# Substitutions in a minibinder against a peptidase A2 domain-containing protein

The target was a peptidase A2 domain-containing protein.

Target sequence: MGTFRYPIVVYDPEGKNKREIQALVDTGATYTWIPRPILEDLGYRPSFKQRLRLADGNIIVRDGCEAVVEIDGARRTTVVIFGDPDSEALLGAVTLEQFSLAPDPVTKRLIPVEALLMGFLNRPS

Starting binder sequence: MEEMERRIKEFVAKKGYRALIHVDPDGYVTNLILVYDEDGILLPLALIKGKFTEEELKKKVEEVIAQ

Modelled complex:
């Protein structure tokens, strides 16, 4: 399945300054990744450490924070991982779920969907 | 709205979880609940969406956590 880039806006914590960036839509990434200089220029600082299991089974540690992100006019606070400088921004699965968006790889757009809860997709009472 | 968001975030934190909550101007709530597993990996536990009073949302949080 092909992947594509999509415009997102990252706001500073007060919503005054912003950066528009292109993020690679990557549902294989649990959390959204944003290059560290972008986050720091907006005034974000690491607020926790996130352990991440790589495909080879190795575990790495990266800084994380909660950042304000806008996609197609909707704005939410989401978990972001501080990426290496010059790395590509990734729009991850948790962020997409918070926005109720799914990738359409044919049209290369994000489309609105009913909320799909990780582990909560079942509706029987 | 900001005050409800803060109170819910604190309520969830007292339960040992992490919350990212947003309340739309029309009252629609999106509340993501996260938990650290045994390896220190932050996992999404639940995503609560809908129109709730603060009391109803607290009850929903308790129901989700109890599962």
């Amino acid at each position: 399945m092909g992947t594509f880039r999509y415009p997102i806006v990252v706001y500073d914590p007060e919503g005054k300054n912003k950066r528009e960036i292109q993020a690679l839509v990557d549902t294989g990434a649990t959390y959204t990744w944003i290059p560290r200089p972008i986050l720091e220029d907006l005034g974000y600082r690491p607020s926790f450490k996130q352990r991440l299991r790589l495909a080879d089974g190795n575990i790495i540690v990266r800084d994380g924070c909660e950042a304000v992100v806008e996609i197609d006019g909707a704005r939410r606070t989401t978990v972001v991982i501080f990426g290496d400088p010059d790395s590509e921004a990734l729009l991850g699965a948790v962020t997409l779920e918070q926005f109720s968006l799914a990738p359409d790889p044919v049209t290369k757009r994000l489309i609105p969907v009913e909320a799909l809860l990780m582990g909560f997709l079942n509706r029987p009472s | 709205m900001e005050e409800m968001e803060r109170r819910i975030k604190e309520f969830v934190a007292k339960k040992g979880y992490r919350a990212l909550i947003h309340v739309d101007p029309d009252g629609y709530v999106t509340n993501l609940i996260l938990v650290y597993d045994e390896d220190g990996i932050l996992l999404p536990l639940a995503l609560i969406k809908g129109k709730f009073t603060e009391e109803e949302l607290k009850k929903k949080v308790e129901e989700v956590i109890a599962q």

All structures and binding outcomes described here were computed, and none was measured in an assay.

## Val35Phe and Tyr36Leu

The loop substitutions Val35Phe and Tyr36Leu gave a poorer predicted binder than the starting design, which remained the incumbent. Binder Val35 had made no persistent contact, and Tyr36 had only grazed target Phe48 and Lys49. The candidate could not be placed reliably on the target, and such sparse original contacts did not explain why.

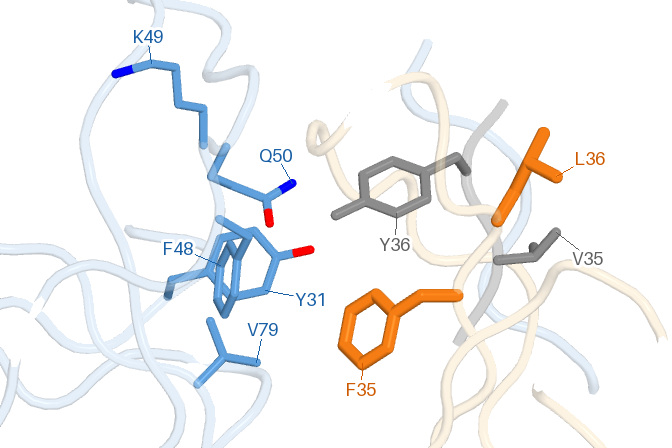
Val35Phe and Tyr36Leu near target Tyr31, Phe48 and Lys49, with old side chains in gray, new ones in orange and target residues in blue. Each close-up shows one of several predicted models, with close polar atoms joined by dashes; the text follows the consensus of the predictions, so the two can differ.

## Leu32His and Lys49Leu

Predicted binding was weaker with Leu32His in strand 2 and Lys49Leu in strand 3. Binder Leu32 had rested against target Gln98, while binder Lys49 had hydrogen-bonded to target Ser100 and the Glu97 backbone and touched Ala115. No dependable binding mode emerged. A leucine side chain cannot form those hydrogen bonds, although the more polar histidine may also have contributed.

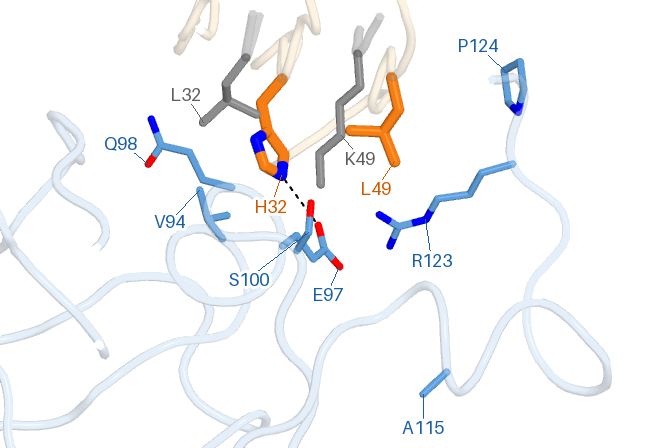
Leu32His and Lys49Leu with target Val94, Glu97, Gln98, Ser100 and Ala115.

## Leu20Lys

Leu20Lys, in strand 1, was strongly disfavored by the calculation. The binder's leucine had packed against target Glu66, Thr77 and Thr78, and the candidate's placement was uncertain. Although lysine could in principle pair with Glu66, the result suggested that this patch suited a branched, nonpolar side chain better than a charge that is costly to remove from water.

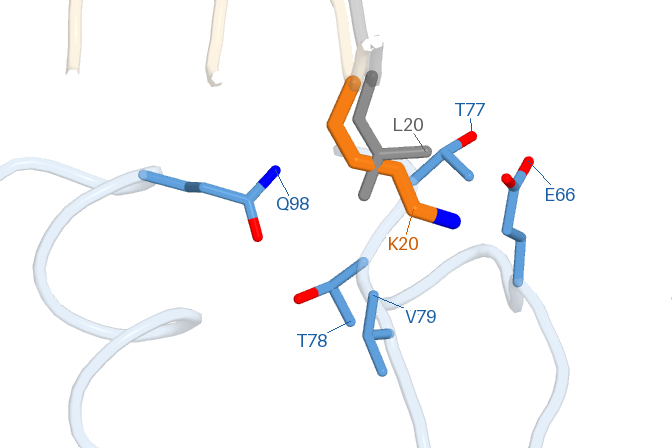
Leu20Lys superposed on the incumbent's pose, beside target Glu66, Thr77 and Thr78.

## Leu20Phe and Leu43Phe

The candidate carrying Leu20Phe and Leu43Phe was a much poorer predicted binder. Binder Leu20 had lain against target Glu66, Thr77 and Thr78, whereas Leu43, in a loop, had only brushed target Tyr31. A rigid ring may have fitted badly at position 20, but no trustworthy complex was obtained and the two effects could not be separated.

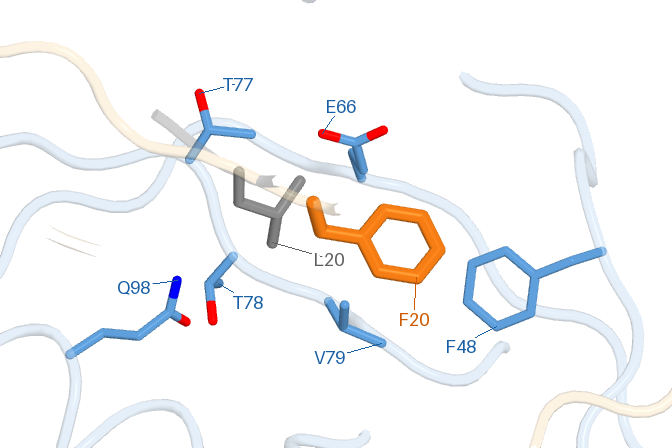
Leu20Phe with target Phe48, Glu66, Thr77 and Thr78.

## Leu34Gly and Leu42Ala

Leu34Gly and Leu42Ala together made predicted binding much weaker. Binder Leu34, in strand 2, had lightly touched target Tyr31 and Val79. In the binder's loop, Leu42 had packed against target Phe48 and hydrogen-bonded through its backbone to Tyr31. The new contacts were undetermined, but both substitutions removed nonpolar surface, and glycine may also have loosened the strand.

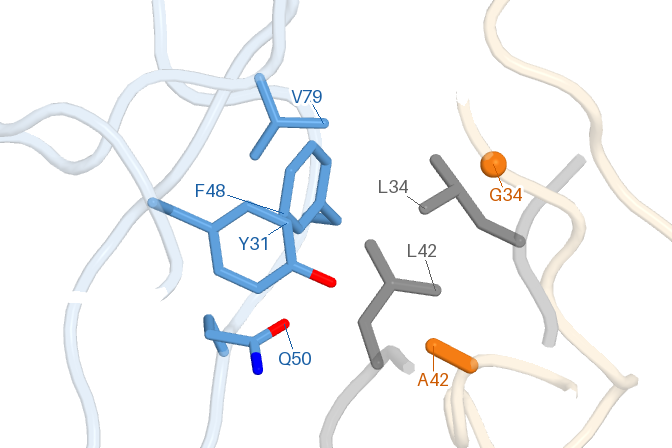
Leu34Gly and Leu42Ala overlaid on the incumbent's pose, with target Tyr31, Phe48 and Val79.

## Arg18Lys and Asp39Ser

The calculation strongly disfavored Arg18Lys with Asp39Ser. Binder Arg18, in strand 1, had formed a salt bridge with target Glu66 and leaned on Phe48. Binder Asp39, in the loop, had paired with target Arg53 and hydrogen-bonded through its backbone to Arg51. The candidate had no well-defined position. Serine removed a charge, and lysine, though still positive, may have been a poor stand-in for arginine's flat guanidinium group.

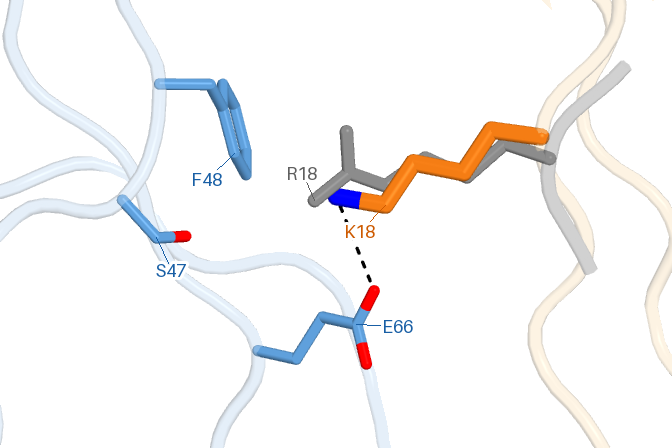
Arg18Lys beside target Ser47, Phe48 and Glu66.

## Thr30Glu

Thr30Glu, in strand 2, produced a poorer predicted binder. The binder's threonine had made only glancing contact with target Arg76 and Gln98. Glutamate might have paired with that arginine, but the modelled complex was too uncertain to show it. Losing a β-branched residue, which suits a strand, was one possible cost.

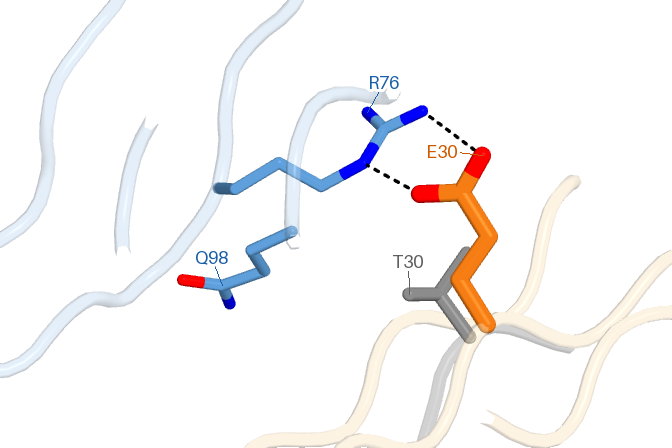
Thr30Glu with target Arg76 and Gln98.

## Lys9Glu and Leu32Asn

With Lys9Glu and Leu32Asn, predicted binding was far weaker. Binder Lys9, in helix 1, had formed a salt bridge with target Glu66, and binder Leu32 had packed against target Gln98. The candidate's orientation was unresolved. Repulsion between the glutamates and the loss of nonpolar packing at position 32 were both plausible causes.

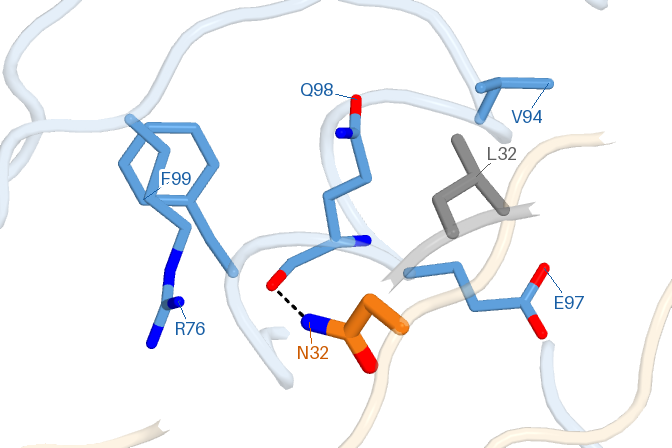
Leu32Asn among target Val94, Glu97, Gln98 and Phe99.

## Ala46Val

Ala46Val, in strand 3, gave a much poorer predicted binder. Binder Ala46 had no lasting contact with the target, and the valine candidate could not be positioned with confidence, so contacts offered no explanation. The larger side chain may have disturbed the binder's own packing.

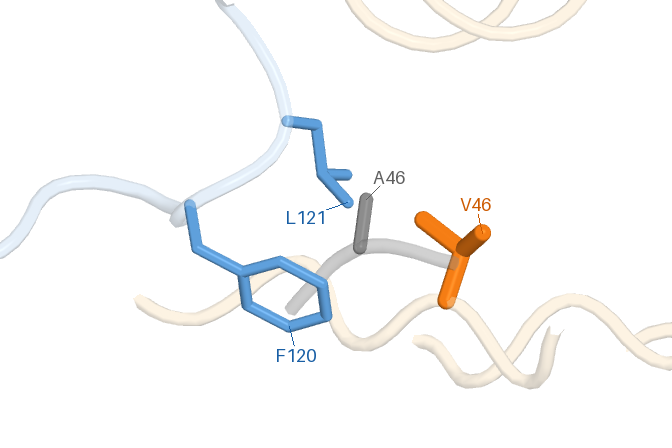
Ala46Val with target Phe120 and Leu121.

## Ile41Trp and Lys49Leu

The combination of Ile41Trp and Lys49Leu was strongly disfavored by the calculation. Binder Ile41, in the loop, had rested on target Arg51, and binder Lys49 had hydrogen-bonded to target Glu97 and Ser100. No reliable arrangement was found. Leucine again removed the amino group behind those bonds, while tryptophan may have crowded the loop.

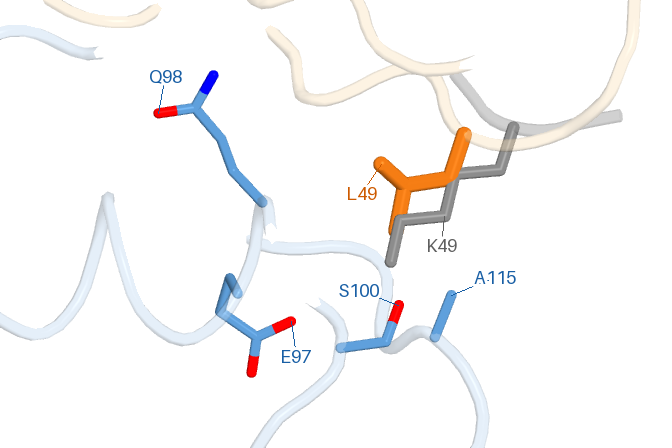
Lys49Leu near target Glu97, Gln98, Ser100 and Ala115.

## Thr30Asp and Ile41Gln

Thr30Asp with Ile41Gln weakened predicted binding greatly, and the starting design remained the incumbent. Binder Thr30 had skimmed target Arg76 and Gln98, and binder Ile41 had packed against target Arg51. The replacements' contacts could not be assigned. As with Thr30Glu, an acidic residue may have been unsuitable at position 30, though the polar glutamine could have shared the cost.

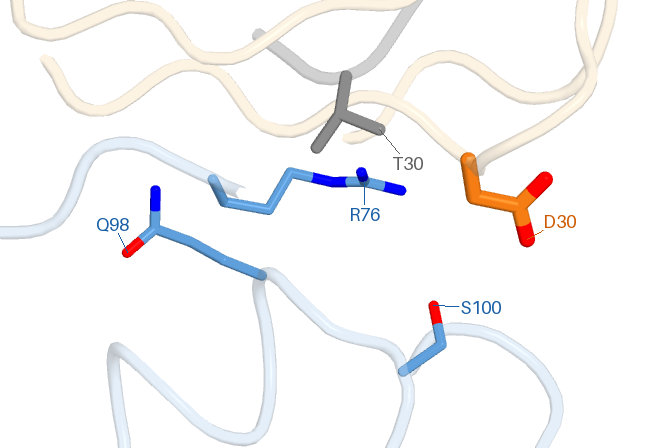
Thr30Asp superposed on the incumbent's pose, with target Arg76, Gln98 and Ser100.

## Asn31Met and Leu45Pro

The candidate carrying Asn31Met and Leu45Pro was a better predicted binder and became the incumbent. Binder position 31, in strand 2, made no persistent target contact before or after. In the loop, Pro45 packed against target Tyr31, which Leu45 had not done. The binder also shifted on the target, and its Leu34 gained contact with target Glu66. Proline sits well against aromatic rings and may have stiffened the loop, but neither substitution was tested alone.

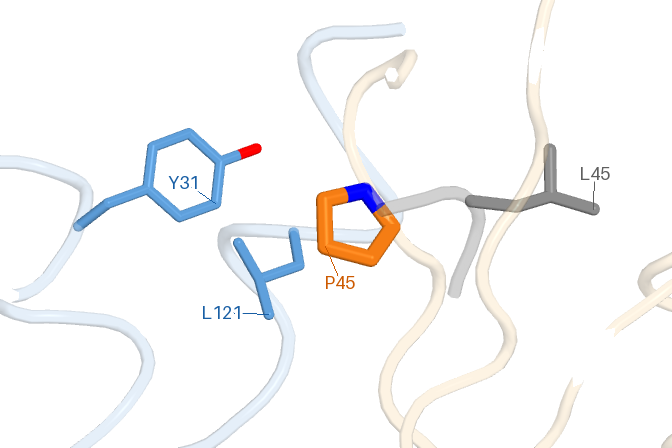
Leu45Pro with target Tyr31 and Leu121, the earlier binder being overlaid on the candidate's pose.

## Gly40Asn

Gly40Asn, in the loop, was favored by the calculation and was carried forward. Binder Gly40 had shared a backbone-to-backbone hydrogen bond with target Lys49. Asparagine kept that bond, hydrogen-bonded to the backbone of target Ser47 and packed against Phe48. Its short amide side chain probably helped by reaching neighboring target residues without disrupting the main-chain pairing.

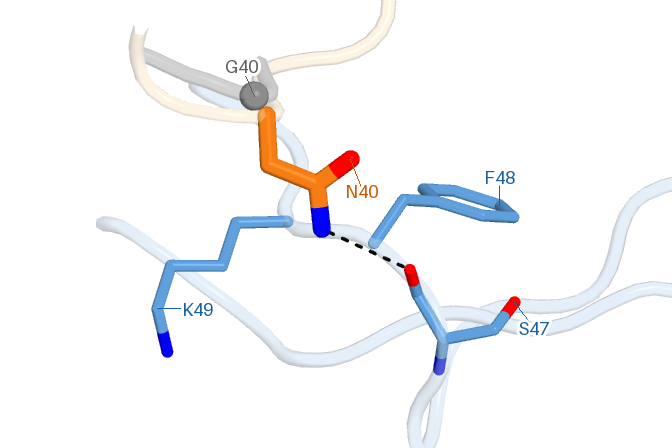
Gly40Asn beside target Ser47, Phe48 and Lys49.

## Leu43Phe

Predicted binding was weaker when Leu43Phe alone was added to the incumbent, and it was not kept. Both leucine and phenylalanine at this binder loop position made only marginal contact with target Tyr31. The ring thus gained no evident packing, and the contacts did not account for the decline.

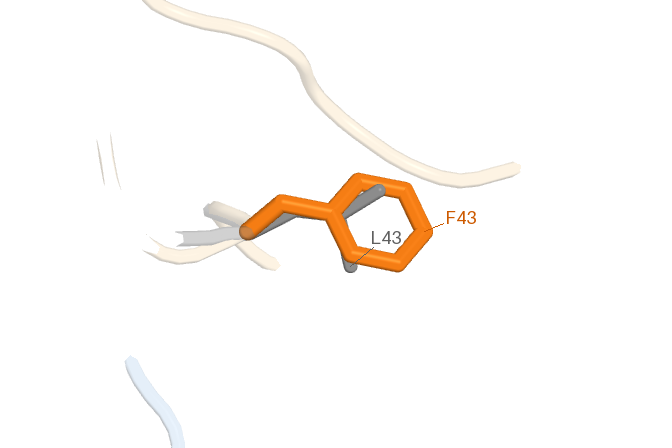
Leu43Phe, with no target residue near enough to be drawn.

## His22Ala and Val35His

His22Ala and Val35His together made predicted binding much stronger, and both entered the incumbent. In strand 1, binder Ala22 packed against target Arg76 as histidine had, while loop position 35 still had no consistent target contact. These contacts left the gain unexplained. Alanine may have given Arg76 more room, or His35 may have acted through the loop's conformation.

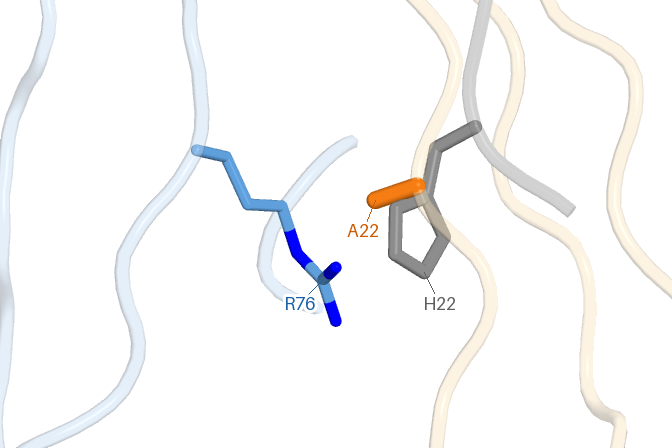
His22Ala next to target Arg76.

## Leu20Lys and Leu47Arg

The calculation strongly disfavored Leu20Lys with Leu47Arg. Binder Leu20 had still covered target Glu66, Thr77 and Thr78, and Leu47, in strand 3, had lain against target Glu97. The candidate's binding geometry was uncertain. Each substitution put a positive charge near a glutamate in place of nonpolar packing. Because Leu20Lys alone had already been very costly, the arginine's effect could not be judged.

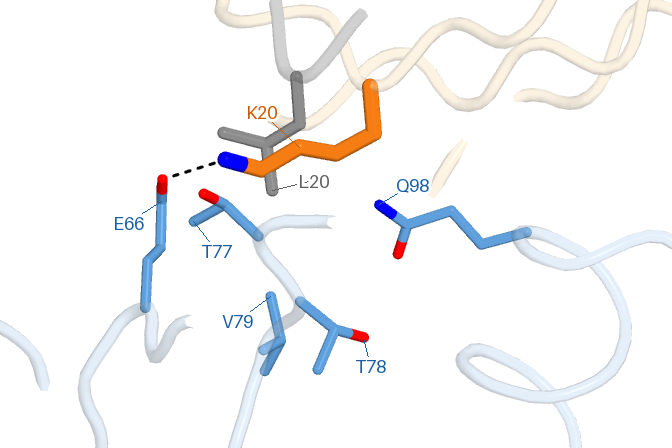
Leu20Lys with target Glu66, Thr77, Thr78 and Val79.

## Tyr28Arg and Lys49Phe

Tyr28Arg with Lys49Phe yielded a poorer predicted binder. Binder Tyr28, in strand 2, had made no stable contact, whereas Arg28 formed a salt bridge with target Glu114. However, binder Phe49 merely grazed target Ser100, losing the lysine's hydrogen bonds to that residue and the Glu97 backbone. Binder Leu34 also lost its packing against target Glu66. These losses apparently outweighed the new ion pair.

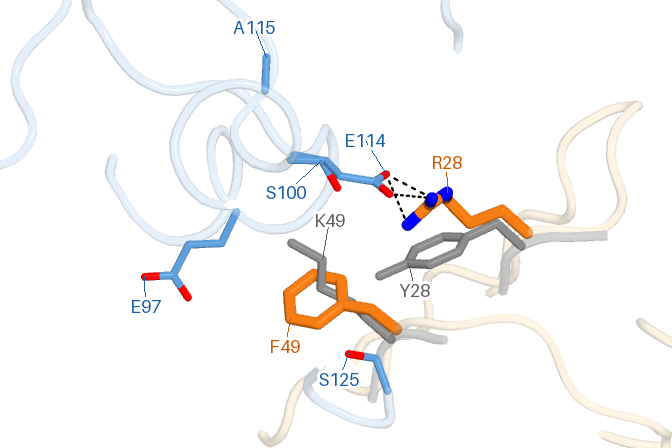
Tyr28Arg and Lys49Phe with target Glu97, Ser100 and Glu114.

## The final design and the target's preferences

The best design overall carried His22Ala, Asn31Met, Val35His, Gly40Asn and Leu45Pro. It was a much better predicted binder than the starting design, and its interface was modelled with confidence.

Final binder sequence: MEEMERRIKEFVAKKGYRALIAVDPDGYVTMLILHYDEDNILLPPALIKGKFTEEELKKKVEEVIAQ

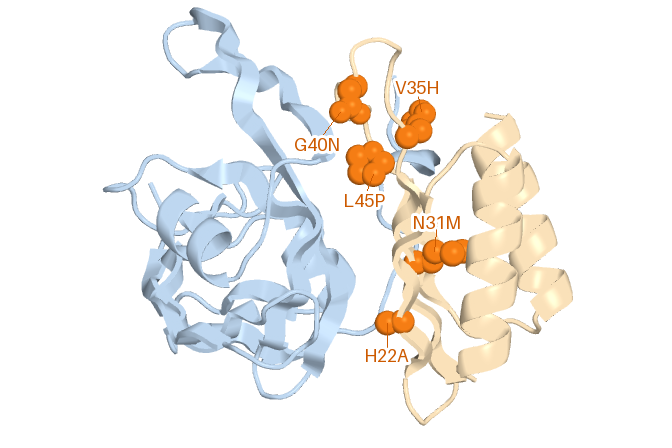
The whole final complex, with the target in pale blue, the binder in pale orange and side chains that differ from the start as orange spheres.

The predictions favored a sheet presenting leucines to the target. Binder Leu20 lay against target Glu66, Thr77 and Thr78, Leu32 against Val94 and Gln98, Leu34 against Glu66 and Val79, and Leu47 against Glu97. The binder's smaller Ala22 and Thr30 met target Arg76 and Gln98, respectively. Polar anchors accompanied this packing: binder Arg18 and Asp24 formed salt bridges with target Glu66 and Arg76, and binder Lys49 hydrogen-bonded to target Ser100 and the Glu97 backbone.

In the binder's loop, the predictions favored main-chain pairing with target Lys49 through Asn40 and Leu42, with the asparagine also reaching the backbone of target Ser47. Binder Tyr36, Leu42 and Pro45 between them covered target Phe48 and Tyr31, while binder Ile41 rested on target Lys49 and Arg51.

The clearest substitutions to avoid, each disfavored alone, were Leu20Lys, Thr30Glu, Leu43Phe and Ala46Val. Candidates that replaced binder Lys49, made Leu32 polar, altered Arg18 or Ile41, or shortened Leu34 and Leu42 were also disfavored, although that evidence came only from paired substitutions. Overall, the predictions favored preserving the nonpolar packing and existing hydrogen bonds over adding charges to match nearby target residues.